User: The target is a bacterial DUF1643 domain-containing protein.

Target sequence: MIKDAIFSPCGQYRYSLSRVWDESKPYALFIGLNPSYADAENDDRTLSRCISFAKNWGYGGVYMANLFAFVHTQRHEMMKAPDPIGIDNDSHLIRLIAGAGLVVAAWGNEGRHLKRSAVVRQLLPETTMCFVLNATGEPKHPLYMKNDSVLIPLS

Starting nanobody, numbered sequentially along the chain: EVQLVESGGGLVQPGGSLRLSCAASGFTISSYAMHWVRQAPGKGLEWIGRISKEGSTKYAPSLKSLVTISRDNSKNTLYLQMNSLRAEDTATYYCVRERSEPGPGAMSHWGQGTTVTVSS

In silico complex, binder last:
């Protein structure tokens, strides 16, 4: 399994996190809210869930990206950050979306912070999927979904 | 073979206007969502906007008042009109096609790019 992560030079922003087990197959991209402390060598629960989904769906890898690239395990600390998005985050989102075999929106209700989800939705392909939409219209986070969950169109 | 060929780039003075073209071949342009994306020297990719299959447009908030995406289906050509150009608009501009079905690369078809330089 090939493992990687792209951080800002200061280390405070994580723009991507990846696990690739079959380079001959396309990868699935999950777009969440913000990164926790998972890195190139260490998995967290969300990443482990996304790997299981992507394997079950027949993809060869997972990339993780976020609406906000600021690294913190507590969402309220991320929301207090002067720049929670990160200067290079949109560039990495575009690159990862462009190469993805599947794009899954999964950032939860707090994606509305700074109207960030509304901005990112505009650049997403029409084929973007999610698990389920919350009453707010925001896509649900993958941690709360069953292993046999199916995807629906985001729009 | 799907091809996208951008043209219309060049040197322009600040405050000027420029229209970029993207000639499409090997597919019908109105059957796909199309994007404009740019990359300034030494910087990452920046999304400018898109036009849907139905012709509706969306733009990056910072560029919304400065750019217009259109197409001419009879010429199979996508356009980007840029106004009030500034030095920060110096970049290579790419025309991009979305894939219409799930598969490798959601935006797998890119043109070669056309370079715009804004300098006095």
């Amino acid at each position: 399994m090939i493992k990687d992560a792209i951080f800002s030079p200061c280390g405070q922003y994580r723009y991507s996190l990846s696990r690739v087990w079959d380079e001959s197959k396309p990868y699935a991209l999950f777009i969440g809210l913000n990164p926790s402390y998972a890195d190139a060598e260490n998995d967290d629960r969300t990443l482990s869930r996304c790997i299981s989904f992507a394997k079950n769906w027949g993809y060869g890898g997972v990339y993780m990206a976020n609406l906000f690239a600021f690294v913190h395990t507590q969402r309220h600390e991320m929301m207090k950050a002067p720049d929670p998005i990160g200067i290079d985050n949109d560039s990495h989102l575009i690159r990862l979306i462009a190469g993805a075999g599947l794009v899954v929106a999964a950032w939860g209700n707090e994606g509305r912070h700074l109207k960030r989800s509304a901005v990112v939705r505009q650049l997403l392909p029409e084929t973007t999927m999610c698990f389920v939409l919350n009453a707010t219209g925001e896509p649900k986070h993958p941690l709360y979904m069953k292993n046999d969950s199916v995807l629906i169109p985001l729009s | 073979e799907v091809q996208l060929v951008e043209s219309g780039g060049g040197l322009v003075q600040p405050g000027g206007s420029l229209r970029l073209s993207c000639a499409a071949s090997g597919f019908t342009i109105s059957s796909y969502a199309m994007h404009w994306v740019r990359q300034a020297p030494g910087k990452g990719l920046e999304w400018i906007g898109r036009i849907s299959k139905e012709g509706s447009t969306k733009y990056a908030p910072s560029l919304k008042s400065l750019v217009t995406i259109s197409r001419d289906n009879s010429k199979n050509t996508l356009y980007l009109q840029m106004n009030s150009l500034r030095a920060e608009d110096t970049a290579t501009y790419y025309c991009v096609r979305e894939r219409s079905e799930p598969g490798p690369g959601a935006m797998s078809h890119w043109g070669q790019g056309t370079t715009v330089t804004v300098s006095s």

Expert: All structures and binding changes here come from a model's predictions of the interface, not from measurements.

User: What happens in the first round, with R99N and A106P in the nanobody's CDR3?

Expert: The pair comes out ahead in the prediction and becomes the parent sequence. Binder position 99 only grazes target T127, before and after. Proline at 106 keeps alanine's contact with target P125 but gives up target I97 and the backbone hydrogen bonds to target A98 and A100. Binder G105 and M107 also lose backbone bonds, while M107 shifts from target A98 onto I97 and P125. That new hydrophobic contact may compensate, but neither change can be credited alone.

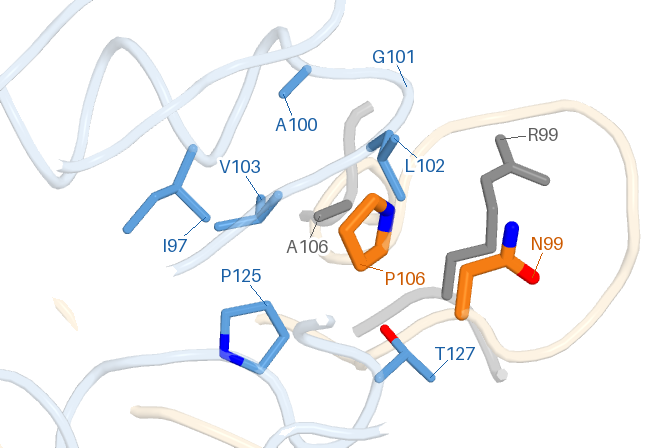
R99N and A106P near target I97, A100, P125 and T127, with old side chains gray, new ones orange and target residues blue. Throughout, dashed lines are the polar contacts of just the one model drawn; the discussion ignores those that don't recur across predictions.

User: What about K53R in CDR2 with S108T in CDR3?

Expert: The modelled interaction gets much weaker. In the parent sequence, K53 lightly touches target E126 and S108 brushes target A98. The variant has no reliable placement on the target, and such faint contacts don't explain why these conservative changes cost so much.

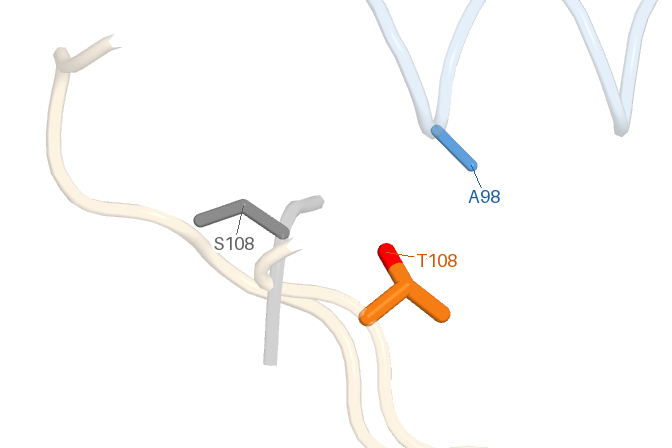
S108T beside target A98.

User: And K53T alone?

Expert: It falls far behind in the prediction, with no dependable binding position. Threonine removes a positive charge near the acidic target E126, but charge may not be everything, since arginine also fares badly when paired with S108T.

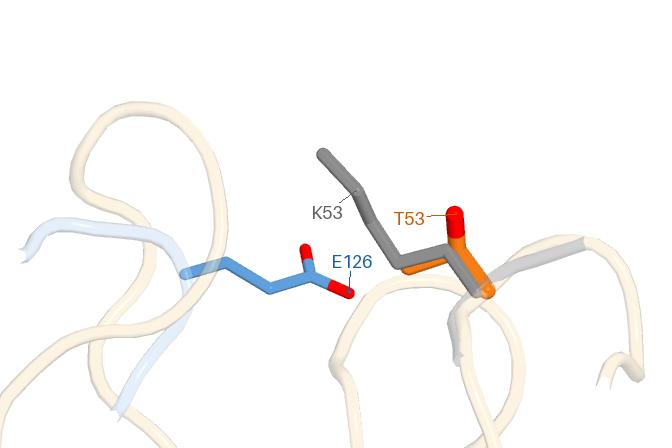
K53T overlaid on the parent pose, beside target E126.

User: How does E98L in CDR3 do?

Expert: It underperforms badly in silico. Binder E98 rests against target P125 and E126 and hydrogen-bonds to the E126 backbone, despite the nearby like charge. Leucine removes the repulsion but cannot form that side-chain bond, and the model no longer settles on a pose. The polar contact may be worth more than the repulsion costs.

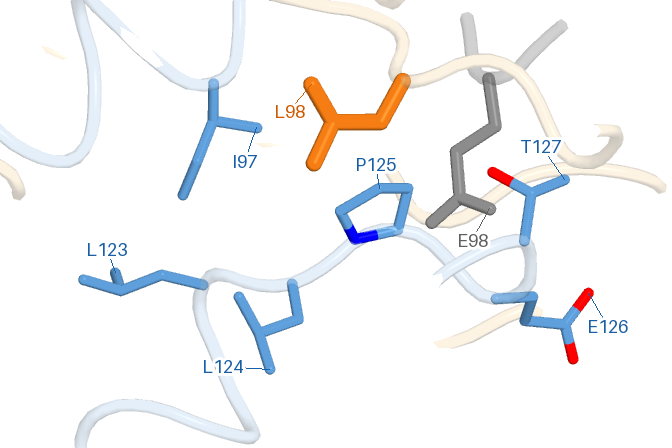
E98L among target L124, P125, E126 and T127.

User: What does E98H do at the same position?

Expert: This also comes out far behind in the prediction, its placement uncertain. Histidine can form hydrogen bonds, so polarity alone seems insufficient. Glutamate's particular reach and shape may be what fits beside target P125 and E126.

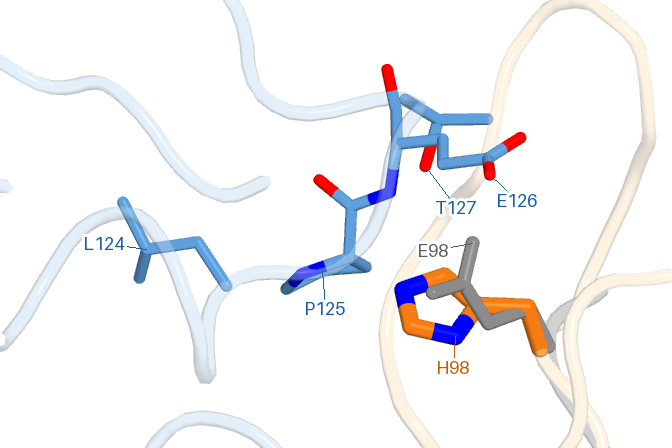
E98H overlaid on the parent pose, near target P125 and E126.

User: How about S52T in CDR2 together with S108V?

Expert: The modelled interaction gets weaker, so neither is kept. Binder position 52 still just brushes target E126, while valine sits more fully against target A98 than serine does. Binder P102 gains contacts with target L102, T127 and M129. However, binder R50 loses its hydrogen bond to the target L124 backbone, P106 leaves target P125, and M107 leaves target I97. These losses plausibly outweigh the gains.

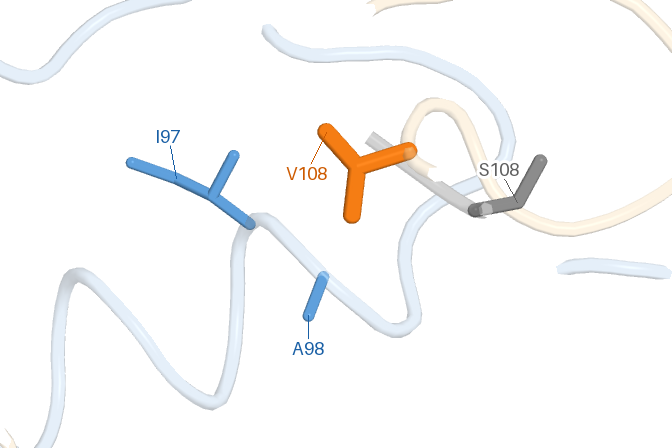
S108V beside target I97 and A98.

User: What happens with R50W in CDR2?

Expert: It underperforms by a wide margin in silico, leaving no trustworthy pose. Arginine's long, flexible side chain donates a hydrogen bond to the backbone of target L124, which a rigid tryptophan ring probably cannot reproduce.

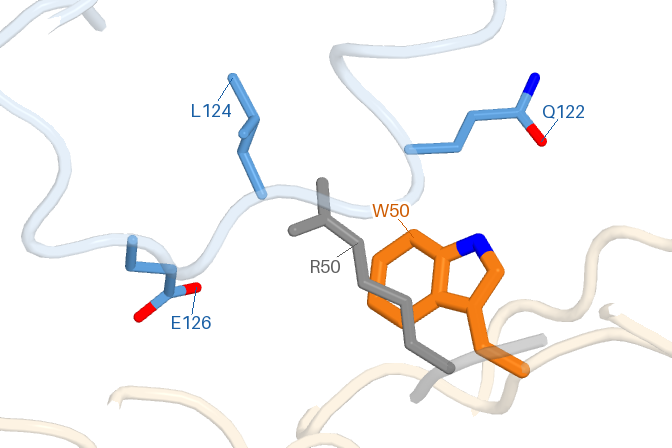
R50W near target Q122, L124 and E126.

User: And R50S combined with G105I in CDR3?

Expert: The pair lands far behind in the prediction, and the model cannot place it with confidence. Serine is probably too short for arginine's bond to target L124, while isoleucine adds bulk where glycine skims target A100 and G101. This round cannot separate the effects.

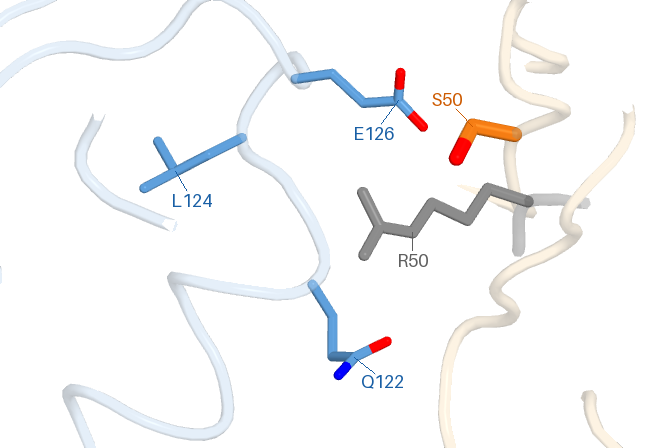
R50S near target Q122, L124 and E126.

User: What does G105I do by itself?

Expert: The modelled interaction becomes far weaker, even with R50 intact, and no clear pose emerges. Glycine's contact with target A100 and G101 is slight, so its value may lie in taking up little room or allowing a bend that isoleucine resists.

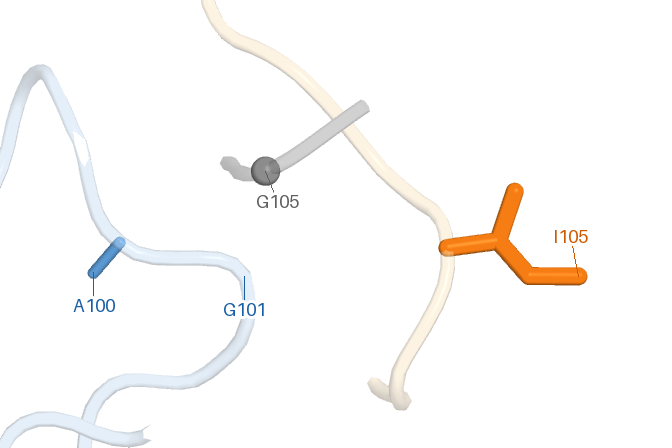
G105I overlaid on the parent pose, beside target A100 and G101.

User: How do P106G and M107E fare together?

Expert: They underperform heavily in silico, with no settled placement. In the parent sequence both residues lie against target P125, and M107 also meets target I97. Glycine may loosen the loop, and glutamate would bring a charge onto a hydrophobic patch. Either could be responsible.

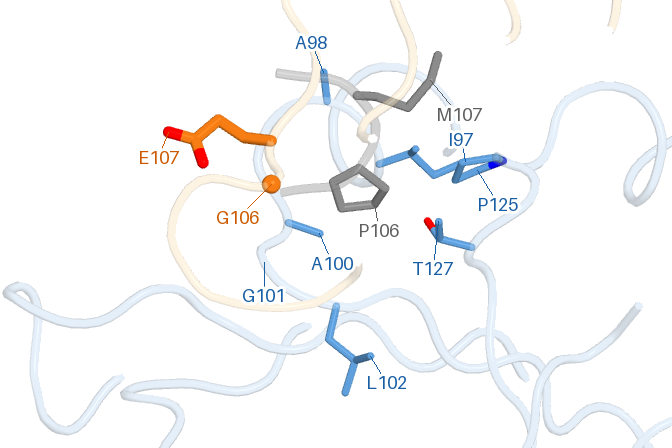
P106G and M107E overlaid on the parent pose, near target I97, A98 and P125.

User: What about P106Y?

Expert: Tyrosine comes out far behind in the prediction and yields no reliable complex. The compact proline fits against target P125, where a large aromatic ring probably lacks room.

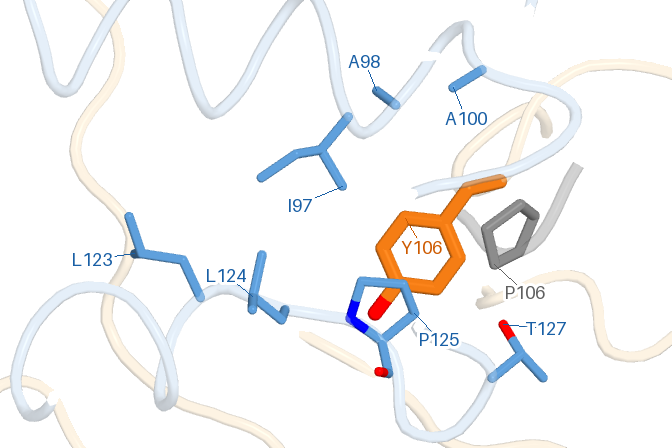
P106Y among target I97, A98, A100 and P125.

User: And N99Y?

Expert: The modelled interaction weakens sharply, and the pose becomes uncertain. Binder N99 hardly reaches target T127, so its contacts don't explain the result.

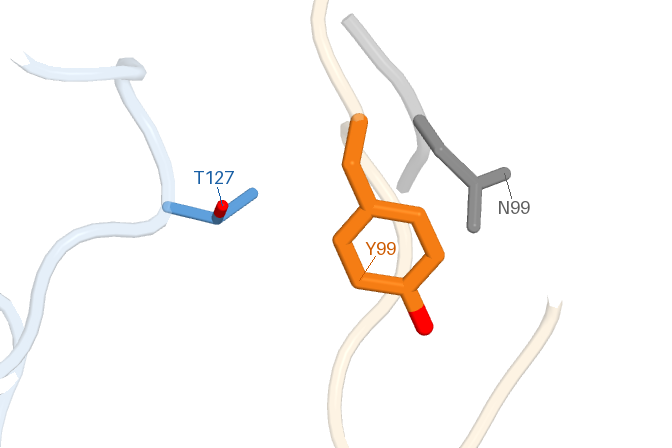
N99Y overlaid on the parent pose, beside target T127.

User: What comes of S52Y with E98R?

Expert: This pair trails far behind in the prediction, without a dependable pose. Arginine might seem a natural partner for target E126, but it replaces the glutamate that bonds to that residue's backbone. The result fits the other changes at binder position 98, although tyrosine's bulk at 52, where serine only grazes target E126, could also contribute.

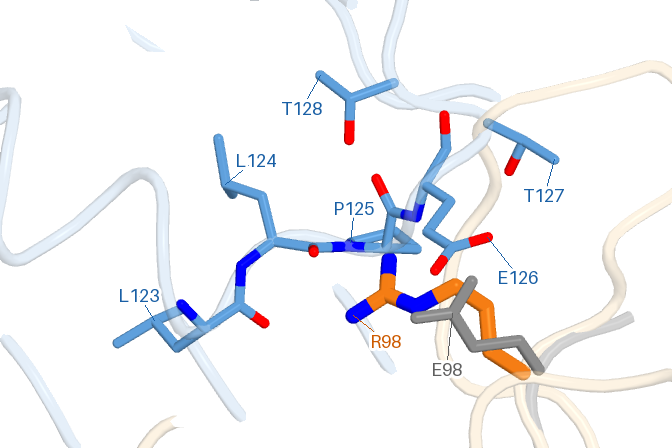
E98R overlaid on the parent pose, near target P125, E126 and T127.

User: How does P106S do?

Expert: It outperforms the parent sequence in silico and is carried forward alongside R99N. Serine keeps the contact with target P125 and adds a hydrogen bond to the target I97 backbone. Its own backbone regains the bonds to target A98 and A100. Binder M107 leaves target I97 and P125 to rest on and bond with A98 again, while binder A33 in CDR1 loses contact with target E126. The gain probably comes from serine's small hydroxyl and its backbone NH, both of which proline lacks.

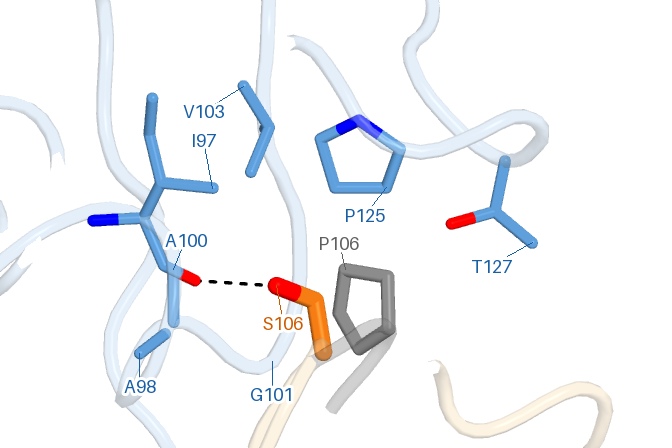
P106S among target I97, A98, A100 and P125.

User: What about R50G?

Expert: The modelled interaction gets much weaker. Arginine's hydrogen bond to the target L124 backbone disappears, and glycine makes no consistent contact in its place. Together with R50W, this suggests the position needs arginine's reach and hydrogen bonding.

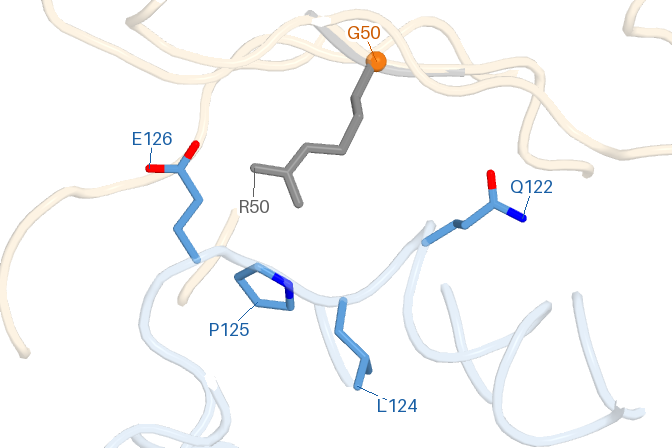
R50G near target Q122, L124, P125 and E126.

User: And P104L in CDR3?

Expert: It comes out behind in the prediction. Proline lightly touches target P26, G99, A100 and G101, whereas leucine brushes only A100 and G101. Binder A33 and M107 regain contact with target E126 and I97 respectively, so the contacts give no clear explanation. Proline may help shape the loop.

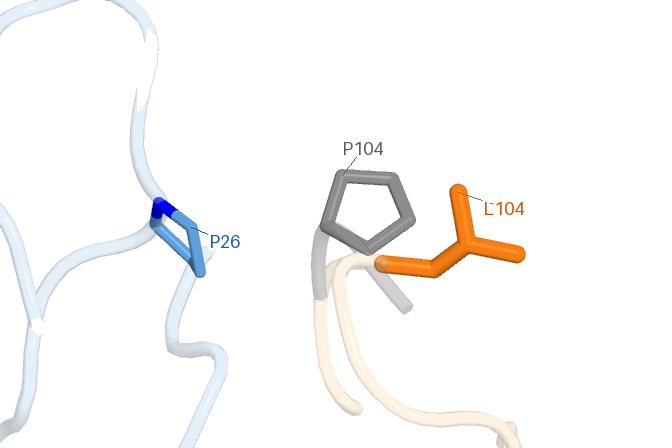
P104L beside target P26.

User: What does K58F in CDR2 do?

Expert: The modelled interaction gets stronger, and the change joins the parent sequence. Both side chains lie against target Q122, but the flat ring may offer it a better surface. Binder R50 moves its hydrogen bond from the backbone of target L124 to that of Q122, binder A33 meets target E126, and binder M107 reaches target I94. These adjustments may share in the gain.

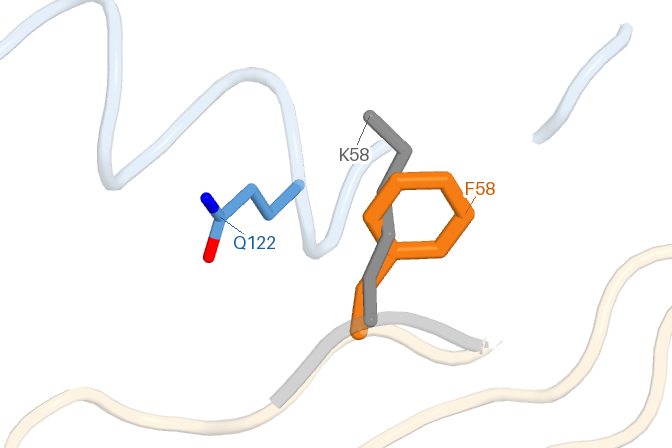
K58F beside target Q122.

User: How about P102T in CDR3?

Expert: It underperforms severely in silico, with no convincing placement. Binder P102 rests against target T127. Threonine may lose that fit, or relax a loop shape that the proline ring holds.

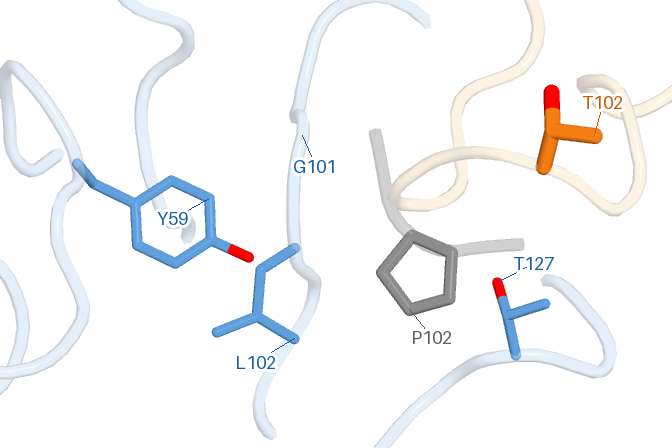
P102T overlaid on the parent pose, near target Y59, G101, L102 and T127.

User: Which design is best overall, and what does this target want from a binder?

Expert: The best carries K58F, R99N and A106S relative to the start. It comes out far ahead of the starting nanobody in the prediction, with a confidently modelled interface.

Its sequence is: EVQLVESGGGLVQPGGSLRLSCAASGFTISSYAMHWVRQAPGKGLEWIGRISKEGSTFYAPSLKSLVTISRDNSKNTLYLQMNSLRAEDTATYYCVRENSEPGPGSMSHWGQGTTVTVSS

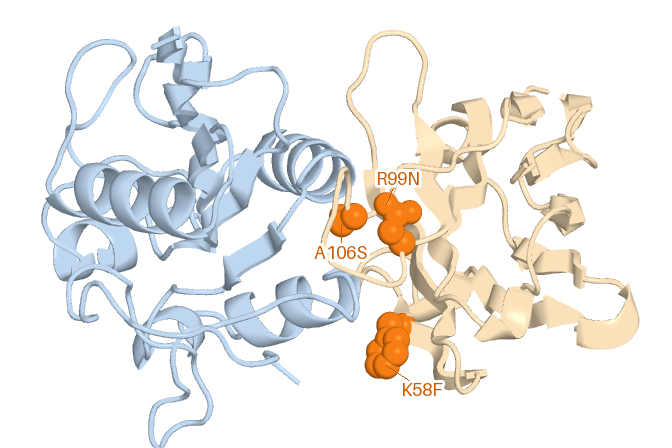
The whole final complex, with the target pale blue, the binder pale orange and side chains that differ from the start as orange spheres.

The predictions favor a binder that hydrogen-bonds to the target's exposed backbone. A small polar serine at binder position 106 bonds to target I97, A98 and A100, supported by backbone bonds from binder M107 and G103 to target A98 and G101. Arginine is favored at binder position 50, reaching the target Q122 backbone, and glutamate at 98, reaching the target E126 backbone despite the like charge. In the final model, binder R50 and K53 also form salt bridges with target E126.

Hydrophobic side chains surround these bonds. An aromatic ring is favored at binder position 58 against target Q122, and binder M107 covers target I94 and A98. The nanobody's framework contributes too, though no round tests it: L45 meets target S91 and R95, W47 meets target I94, Q122 and L123, and P61 meets target V119.

In the binder's CDR3, the predictions favor keeping proline at 102 and 104 and glycine at 105. They disfavor tyrosine at 99 or 106 and every tested replacement of binder R50, K53 or E98. Even a residue with very little target contact can be costly to change in the model.